Interviewer: The target is a response regulator receiver domain protein from Mobiluncus curtisii: MRVAIIDDDAFARDAMKTLLGRVDGITVSWTVGTASEALARLNQDETAQPQVFLVDISMPGMNGIELVRRLHVLSPTSAVIMISVLTRADKIREAFRAGATGYFVKEDDPALIAENLGKALAGELVFSLRVPGN

The starting antibody Fv, numbered sequentially along each chain, is: VH: EVQLQQSGAELVRPGASVKLSCTASGFTIKNYLMHWVKQRPEQGLEWIGRIISIIGFIEYDPSFQGKATITADTSSNTAYLELSSLTSEDTAVYYCTRSNGGNRFTLFYWGQGTSVTVSS VL: DIQMTQSPASLSASVGETVTITCRASGNVLGLIAWYQQKQGKSPQLLVYNENNLADGVPSRFSGSGSGTQYSLKINSLQPEDFGSYYCQHSYSDYIPTFGGGTKLEVK

Predicted structure:
Amino acid sequence: MRVAIIDDDAFARDAMKTLLGRVDGITVSWTVGTASEALARLNQDETAQPQVFLVDISMPGMNGIELVRRLHVLSPTSAVIMISVLTRADKIREAFRAGATGYFVKEDDPALIAENLGKALAGELVFSLRVPGN
Amino acid sequence: EVQLQQSGAELVRPGASVKLSCTASGFTIKNYLMHWVKQRPEQGLEWIGRIISIIGFIEYDPSFQGKATITADTSSNTAYLELSSLTSEDTAVYYCTRSNGGNRFTLFYWGQGTSVTVSS
Amino acid sequence: DIQMTQSPASLSASVGETVTITCRASGNVLGLIAWYQQKQGKSPQLLVYNENNLADGVPSRFSGSGSGTQYSLKINSLQPEDFGSYYCQHSYSDYIPTFGGGTKLEVK
Repeated sequence: MRVAIIDDDAFARDAMKTLLGRVDGITVSWTVGTASEALARLNQDETAQPQVFLVDISMPGMNGIELVRRLHVLSPTSAVIMISVLTRADKIREAFRAGATGYFVKEDDPALIAENLGKALAGELVFSLRVPGN
Repeated sequence: EVQLQQSGAELVRPGASVKLSCTASGFTIKNYLMHWVKQRPEQGLEWIGRIISIIGFIEYDPSFQGKATITADTSSNTAYLELSSLTSEDTAVYYCTRSNGGNRFTLFYWGQGTSVTVSS
Repeated sequence: DIQMTQSPASLSASVGETVTITCRASGNVLGLIAWYQQKQGKSPQLLVYNENNLADGVPSRFSGSGSGTQYSLKINSLQPEDFGSYYCQHSYSDYIPTFGGGTKLEVK
């Protein structure tokens, strides 16, 4: 399973890359700090594009929800999972309407996120146990 | 072993309403997108709308606004389509379908269809 | 709205022949096209999605191709079980999904 990480927080990116790198069957394809860098990576002619995108919702410039819309068009077989400090129902709905396959909060256990990547890639909508009012 | 079991054929009068059901097995409808599709004789396929139960989101083709009402009961793993103010143009086979979170409009699984006949 | 124009509306062919069904979208759908087969008296079944991905259990004699607004479904070496109706559909999420008018494939 090839995974990409998009998060402007370098510490969060490196922590997630390290954790996922320990999971058998997961390869971190790339990590970037901005939506523009993510889109640039997808415009390259690559035969092994990411299957799962972990996207931070709150980034400078193009926000993560707009990136989800773009990813859904550019990589329609992939799963896009939002990771956020936000737990508001309106943001969660906005993310899923835009094409997100999952929604987790940054305080969620990274092992829980890793367990749900396969479900998301199989087409299941996955989300944090902390999601209010579902 | 994903299956979508639809309710039986309906013969109804003009002006009445009908509520069709679609019970899923092999997956939990709460975590997927459920769609409804209409097929009139010789007129092909029309997408009616979808429900994303986990976030309470429902979307319709504008031509079905006010005609169709899509709901779901996650405790019974059943999606519903209600059709109101029936006319002869509503005589069709109605399919429930499932897509995935990533391929949101690709209809991977189809029920067997429910025939609705509106007697004029 | 994106309109899907499918051709031909009907097609007669013999077992062993190769046939091609085409679909034109009124706007660019970015390869987000699905193809469905419907046998007489049955529900539609997915054959191909995202232009050229075969659904599970679909024989390799089926293939999709195309780009932009022009897409095709090709059936190599027709088998008796391939006769029926075929529908294209755009799955481009920025628009309401629409279907082509269908192609009825009949034995010659």

Designer: All structures and effects on binding here are predictions, not measurements.

Interviewer: The first candidate combines VH Y32W and R104Y with VL L32H and Y92F. What happens?

Designer: Binding is predicted to stay about the same, so none is kept. VH Y104 preserves arginine's hydrogen bond to the backbone of target F96, but leans on target F96 and R97 instead of H72 and G99. VL loses contact with target P76 and V73, while VH E59 gains a salt bridge to target R97. Gains and losses may cancel.

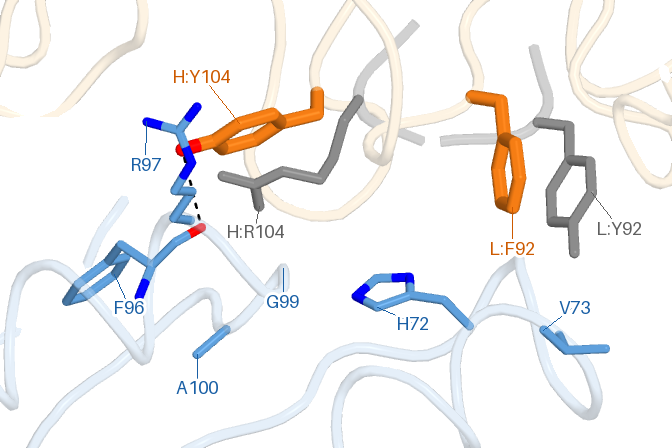
VH R104Y and VL Y92F near target H72, V73 and F96, with old side chains gray, new ones orange and target residues blue. The close-ups each come from a single predicted structure, whose polar contacts are dashed; only those that persist from model to model count as bonds in the text.

Interviewer: What about VH I29V, G102I and R104Q?

Designer: They are predicted to strengthen binding greatly, and this becomes the working design. VH G102 offered only a backbone hydrogen bond to target H72, whereas isoleucine rests against target T77, S78, A79, L121 and G123. VH Q104 bonds to the target's A100 backbone, VH G101 gains a bond to target T101, and VH N103 gains one to target P76. VH V29 makes no lasting contact. Burying the isoleucine plausibly helps, though no change is isolated.

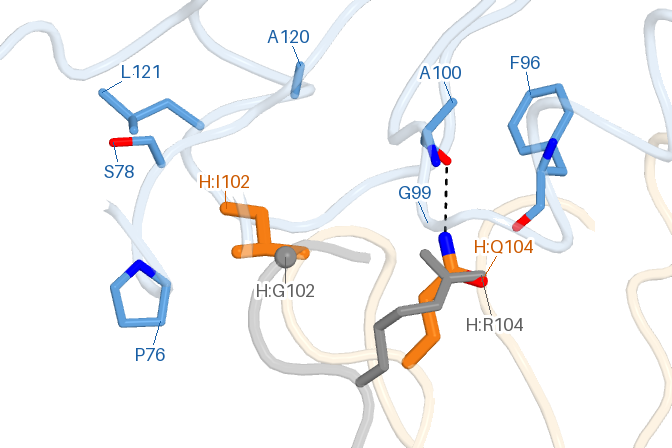
VH G102I and R104Q beside target S78, G99, A100 and L121.

Interviewer: And VH L33V, G101D and I102V with VL S93D?

Designer: The complex is predicted to be strongly destabilized. VH D101 loses glycine's backbone bonds to target T101 and G123. The shorter VH V102 no longer reaches target L121 or G123, and VH V33 only grazes target L125. Lost hydrogen bonds and thinner packing probably both contribute.

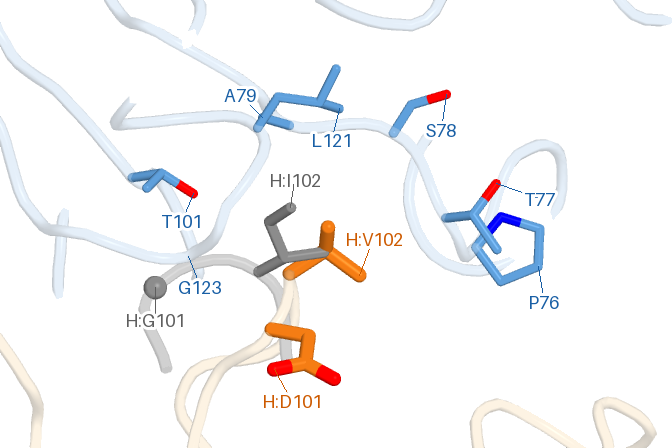
VH I102V and G101D near target A79, T101, L121 and G123.

Interviewer: Suppose we take VH G101N, I102L and Q104Y.

Designer: That is predicted to weaken binding sharply. VH N101 bonds to target G123, but glycine's backbone pairing is gone. VH L102 retains only target A79 and L121, suggesting that shape matters as well as hydrophobicity. VH Y104 trades the bond to target A100 for contact with target H72.

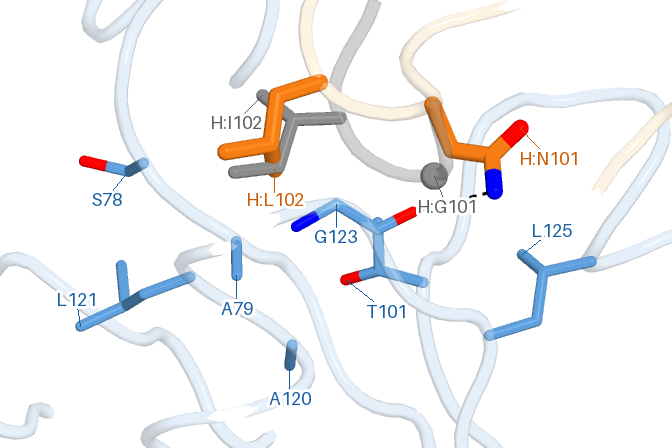
VH I102L and G101N near target A79, L121 and G123.

Interviewer: How do VH Y32F, G101L and I102T fare with VL N50G?

Designer: A large destabilization is predicted. VH L101 adds packing and keeps the bond to target G123, but loses the one to target T101. The smaller, more polar VH T102 lets go of target T77, L121 and G123, and VL G50 leaves target P76. VH F32 packs as tyrosine did.

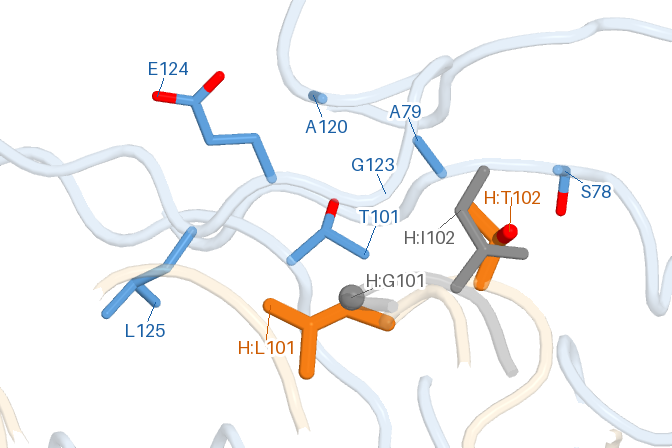
VH I102T and G101L beside target S78, A79, T101 and G123.

Interviewer: What do VH L33Y and G101Q do alongside VL L32N?

Designer: They are expected to weaken binding considerably, even with VH I102 intact. VH Q101 lies against target L125 but loses the bond to target T101, while VH Y33 loses leucine's contact with target L125. A side chain at VH 101 may crowd this spot.

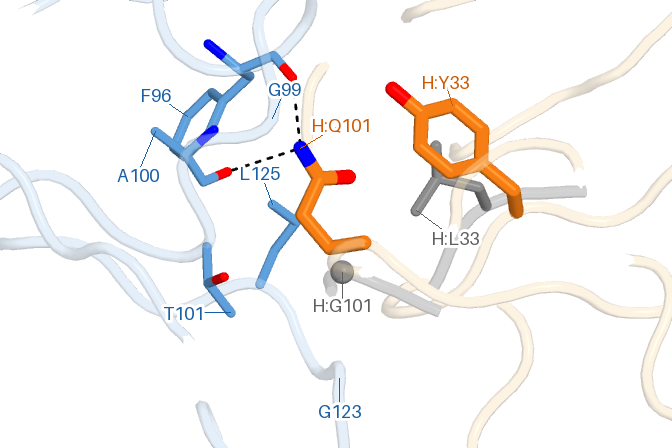
VH G101Q and L33Y near target T101, G123 and L125.

Interviewer: Consider VH N31V, Y32V, I54Y and G101T.

Designer: Predicted binding is much weaker. VH V31 preserves the backbone bond to target L125, but VH V32 loses target E124 and VH Y54 loses target L125. VH T101 makes more contacts than glycine, yet its bond to target T101 is missing, and VH Q104 leaves target G99 and A100. Added packing apparently cannot compensate.

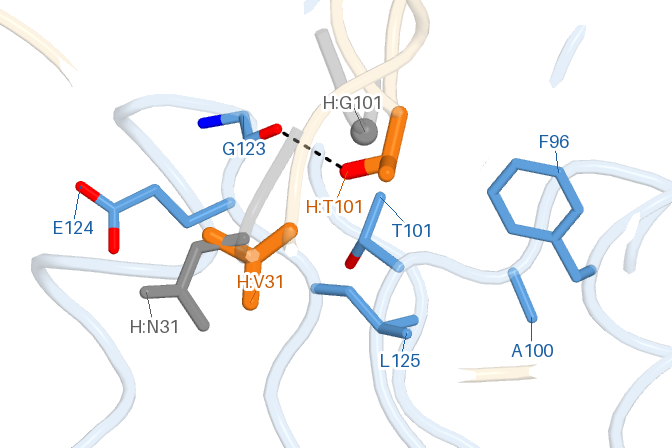
VH G101T and N31V near target T101, G123, E124 and L125.

Interviewer: What about VH I55V and F57L with VL L30Y and S91T?

Designer: These are predicted to stabilize the complex, and all four enter the working design. In CDR-H2, VH V55 gives up target F127 but gains target I92 and a backbone bond to target R93. VH L57 touches target R93, F96 and R97, where phenylalanine met only R97. Smaller hydrophobic side chains may sit more snugly against this helix. VL Y30 stays on target V73, which VL Y92 regains, and VL T91 makes no stable contact.

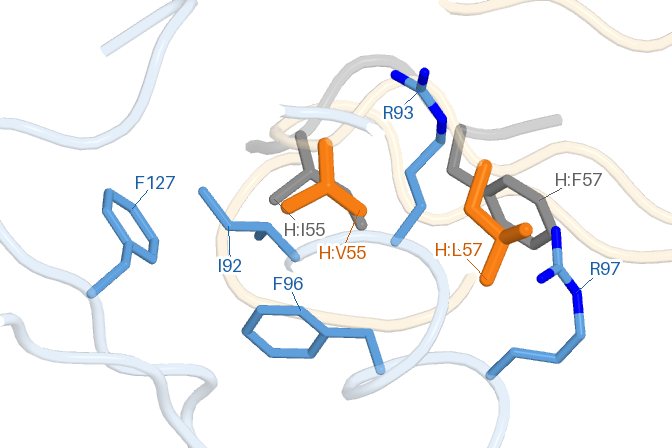
VH I55V and F57L against target I92, R93, F96 and R97.

Interviewer: And VH V55I and N100K with VL N53S?

Designer: Little difference in binding is predicted, so the working design stands. VH I55 keeps valine's contacts and adds target F127, suggesting either residue fits. VH K100 touches target G123 as asparagine did. VH G101 loses its bond to target T101, so that bond alone may not be decisive.

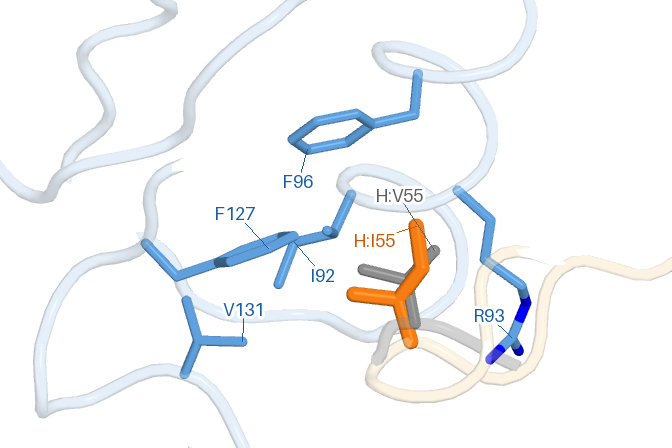
VH V55I beside target I92, R93, F96 and F127.

Interviewer: What follows from VH I54G, V55W and N103R with VL L32V?

Designer: They are predicted to weaken binding. VH G54 has no side chain to cover target F127. The bulky VH W55 reaches target V131, P132 and G133 but loses target R93, and VL V32 falls short of target V73 and P76. New bonds from VH R103 to target H72 seem insufficient to offset this.

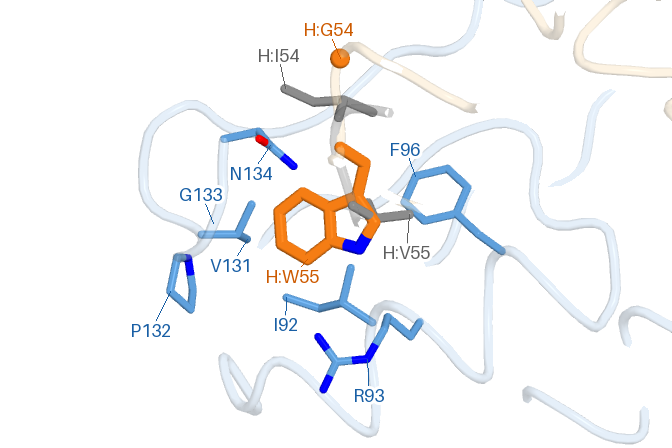
VH V55W and I54G near target R93, F96, P132 and N134.

Interviewer: Take VH L57Q, G101N and N103I with VL S93Y.

Designer: The prediction is a severely destabilized complex. VH N101 loses both of glycine's backbone bonds, and VH I103 lacks the amide that could bond to target P76. The polar VH Q57 retains only target R97. These losses appear to outweigh VL Y93's new bonds to the target backbone at R69 and A98.

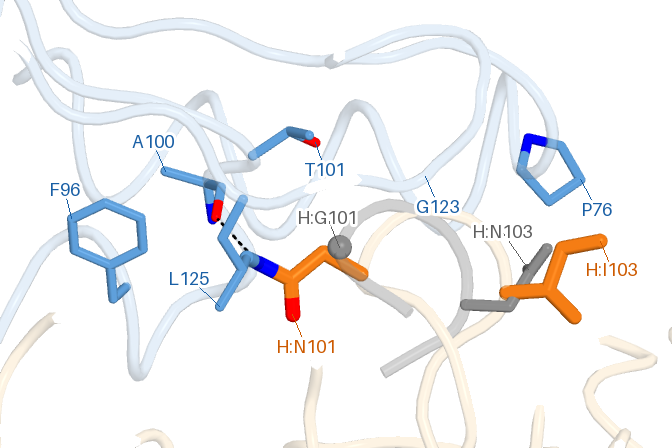
VH G101N and N103I near target P76, T101 and G123.

Interviewer: How about VH Y32K and L57Y with VL L32N and N50Y?

Designer: Together they are predicted to weaken binding substantially. VH Y57 loses target F96, and VL N32 loses target V73 and only brushes target P76. VH K32 gains a bond to the target's G123 backbone, though no salt bridge to target E124, while VH N31 loses its packing on E124. Reduced hydrophobic contact may contribute, but the size of the drop is hard to explain.

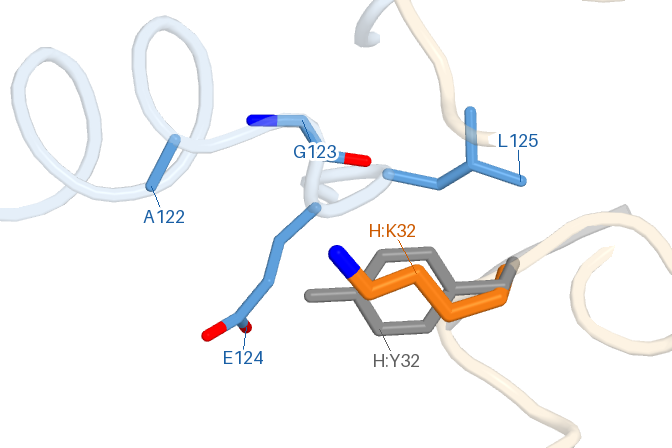
VH Y32K beside target G123 and E124.

Interviewer: What of VH I52F with VL Y30W and Y92F?

Designer: Predicted stability hardly moves, and they are set aside. VH F52 turns a glancing contact with target F96 into packing, while VH V55 loses target I92. Both new VL rings still rest on target V73, suggesting that this contact needs neither tyrosine hydroxyl.

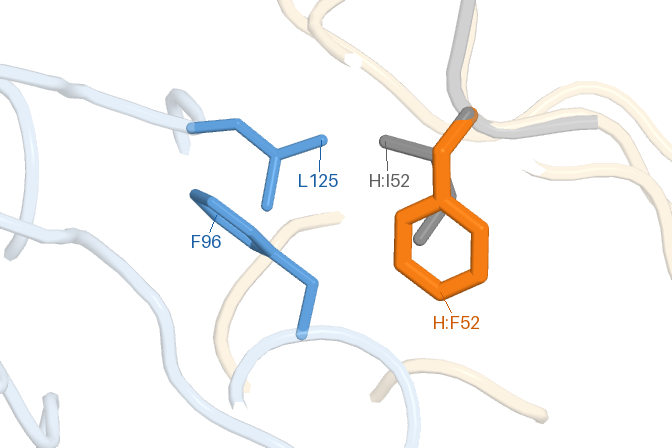
VH I52F near target F96 and L125.

Interviewer: And VH L33I, S53L and Q104P?

Designer: Binding is expected to be essentially unchanged, so the working design remains. VH I33 loosens its contact with target L125, and VH L53, like serine, makes no lasting contact. VH P104 cannot donate glutamine's hydrogen bonds to target G99 and A100, so those appear dispensable.

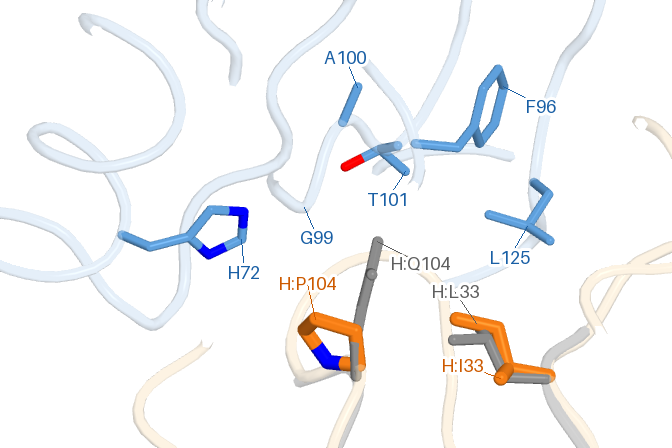
VH Q104P and L33I near target G99, A100 and L125.

Interviewer: What if VH L33I and Q104P come with VH N31D and I54L?

Designer: The complex is predicted to be about as stable, and nothing is carried forward. VH D31 puts a negative charge near target E124, normally unfavorable, but keeps its backbone bond to target L125. VH L54 holds target F127 and exchanges target N134 for L125, perhaps compensating.

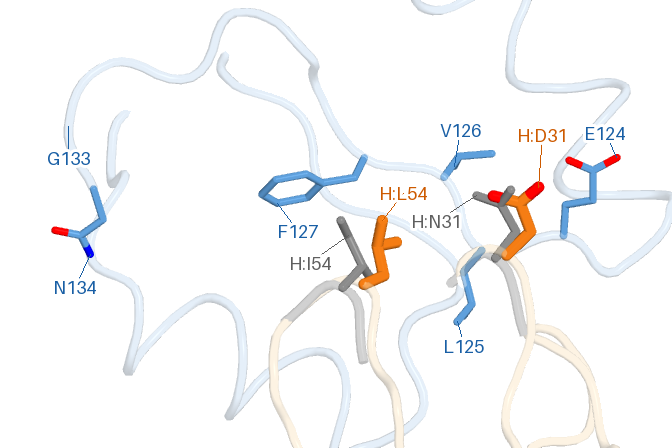
VH N31D and I54L near target E124, L125 and F127.

Interviewer: How do VH N31Y, L57Y and G101F compare?

Designer: Weaker binding is predicted. VH Y31 adds target F127, and VH Y57 bonds to target R97 but leaves target R93 and F96. VH F101 packs against target F96 and L125, while its bond to target T101 disappears and VH L33 loses target L125, again suggesting crowding.

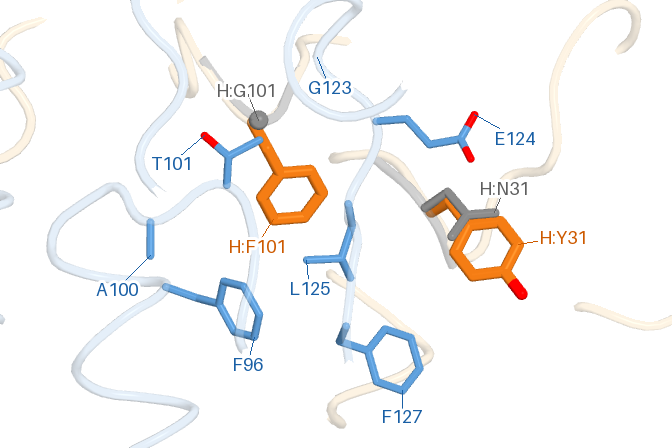
VH G101F and N31Y near target F96, T101, L125 and F127.

Interviewer: Which design is best overall?

Designer: The one carrying VH I29V, I55V, F57L, G102I and R104Q with VL L30Y and S91T. It is predicted to bind far more strongly than the start, with a confidently modelled interface: VH: EVQLQQSGAELVRPGASVKLSCTASGFTVKNYLMHWVKQRPEQGLEWIGRIISIVGLIEYDPSFQGKATITADTSSNTAYLELSSLTSEDTAVYYCTRSNGINQFTLFYWGQGTSVTVSS VL: DIQMTQSPASLSASVGETVTITCRASGNVYGLIAWYQQKQGKSPQLLVYNENNLADGVPSRFSGSGSGTQYSLKINSLQPEDFGSYYCQHTYSDYIPTFGGGTKLEVK

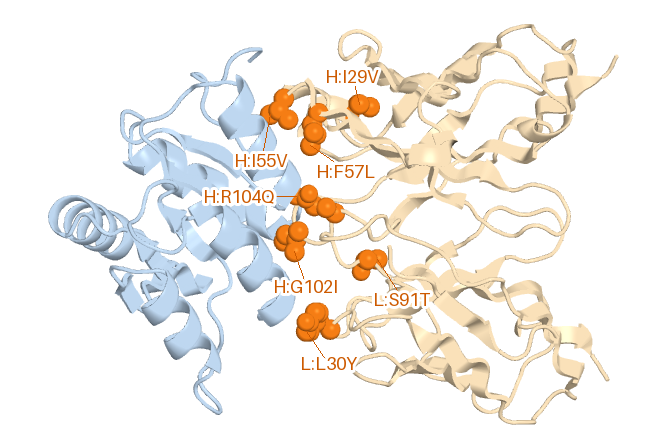
The final complex, with the target pale blue, the binder pale orange and side chains that differ from the start as orange spheres.

Interviewer: What does this target want from a binder?

Designer: The predictions favor a CDR-H3 that pairs close backbone contact with hydrophobic packing. That means glycine at VH 101 against target T101 and G123, and isoleucine at VH 102 spanning target T77 to A79 and L121. Every candidate replacing either fares worse, though always with other changes present.

Around them, the predictions favor aliphatic side chains: valine or isoleucine at VH 55 and leucine at VH 57 on the target helix from I92 to R97, isoleucine or leucine at VH 54 on target F127, and leucine at VL 32 on target V73 and P76. VH 31 supplies a backbone bond to target L125, VH N103 bonds to target P76, and rings at VL 30 and 92 cover target V73. VH 104 is more tolerant. The modelled results argue against any side chain at VH 101, a shorter or differently branched one at VH 102, tryptophan at VH 55, and tyrosine or glutamine at VH 57.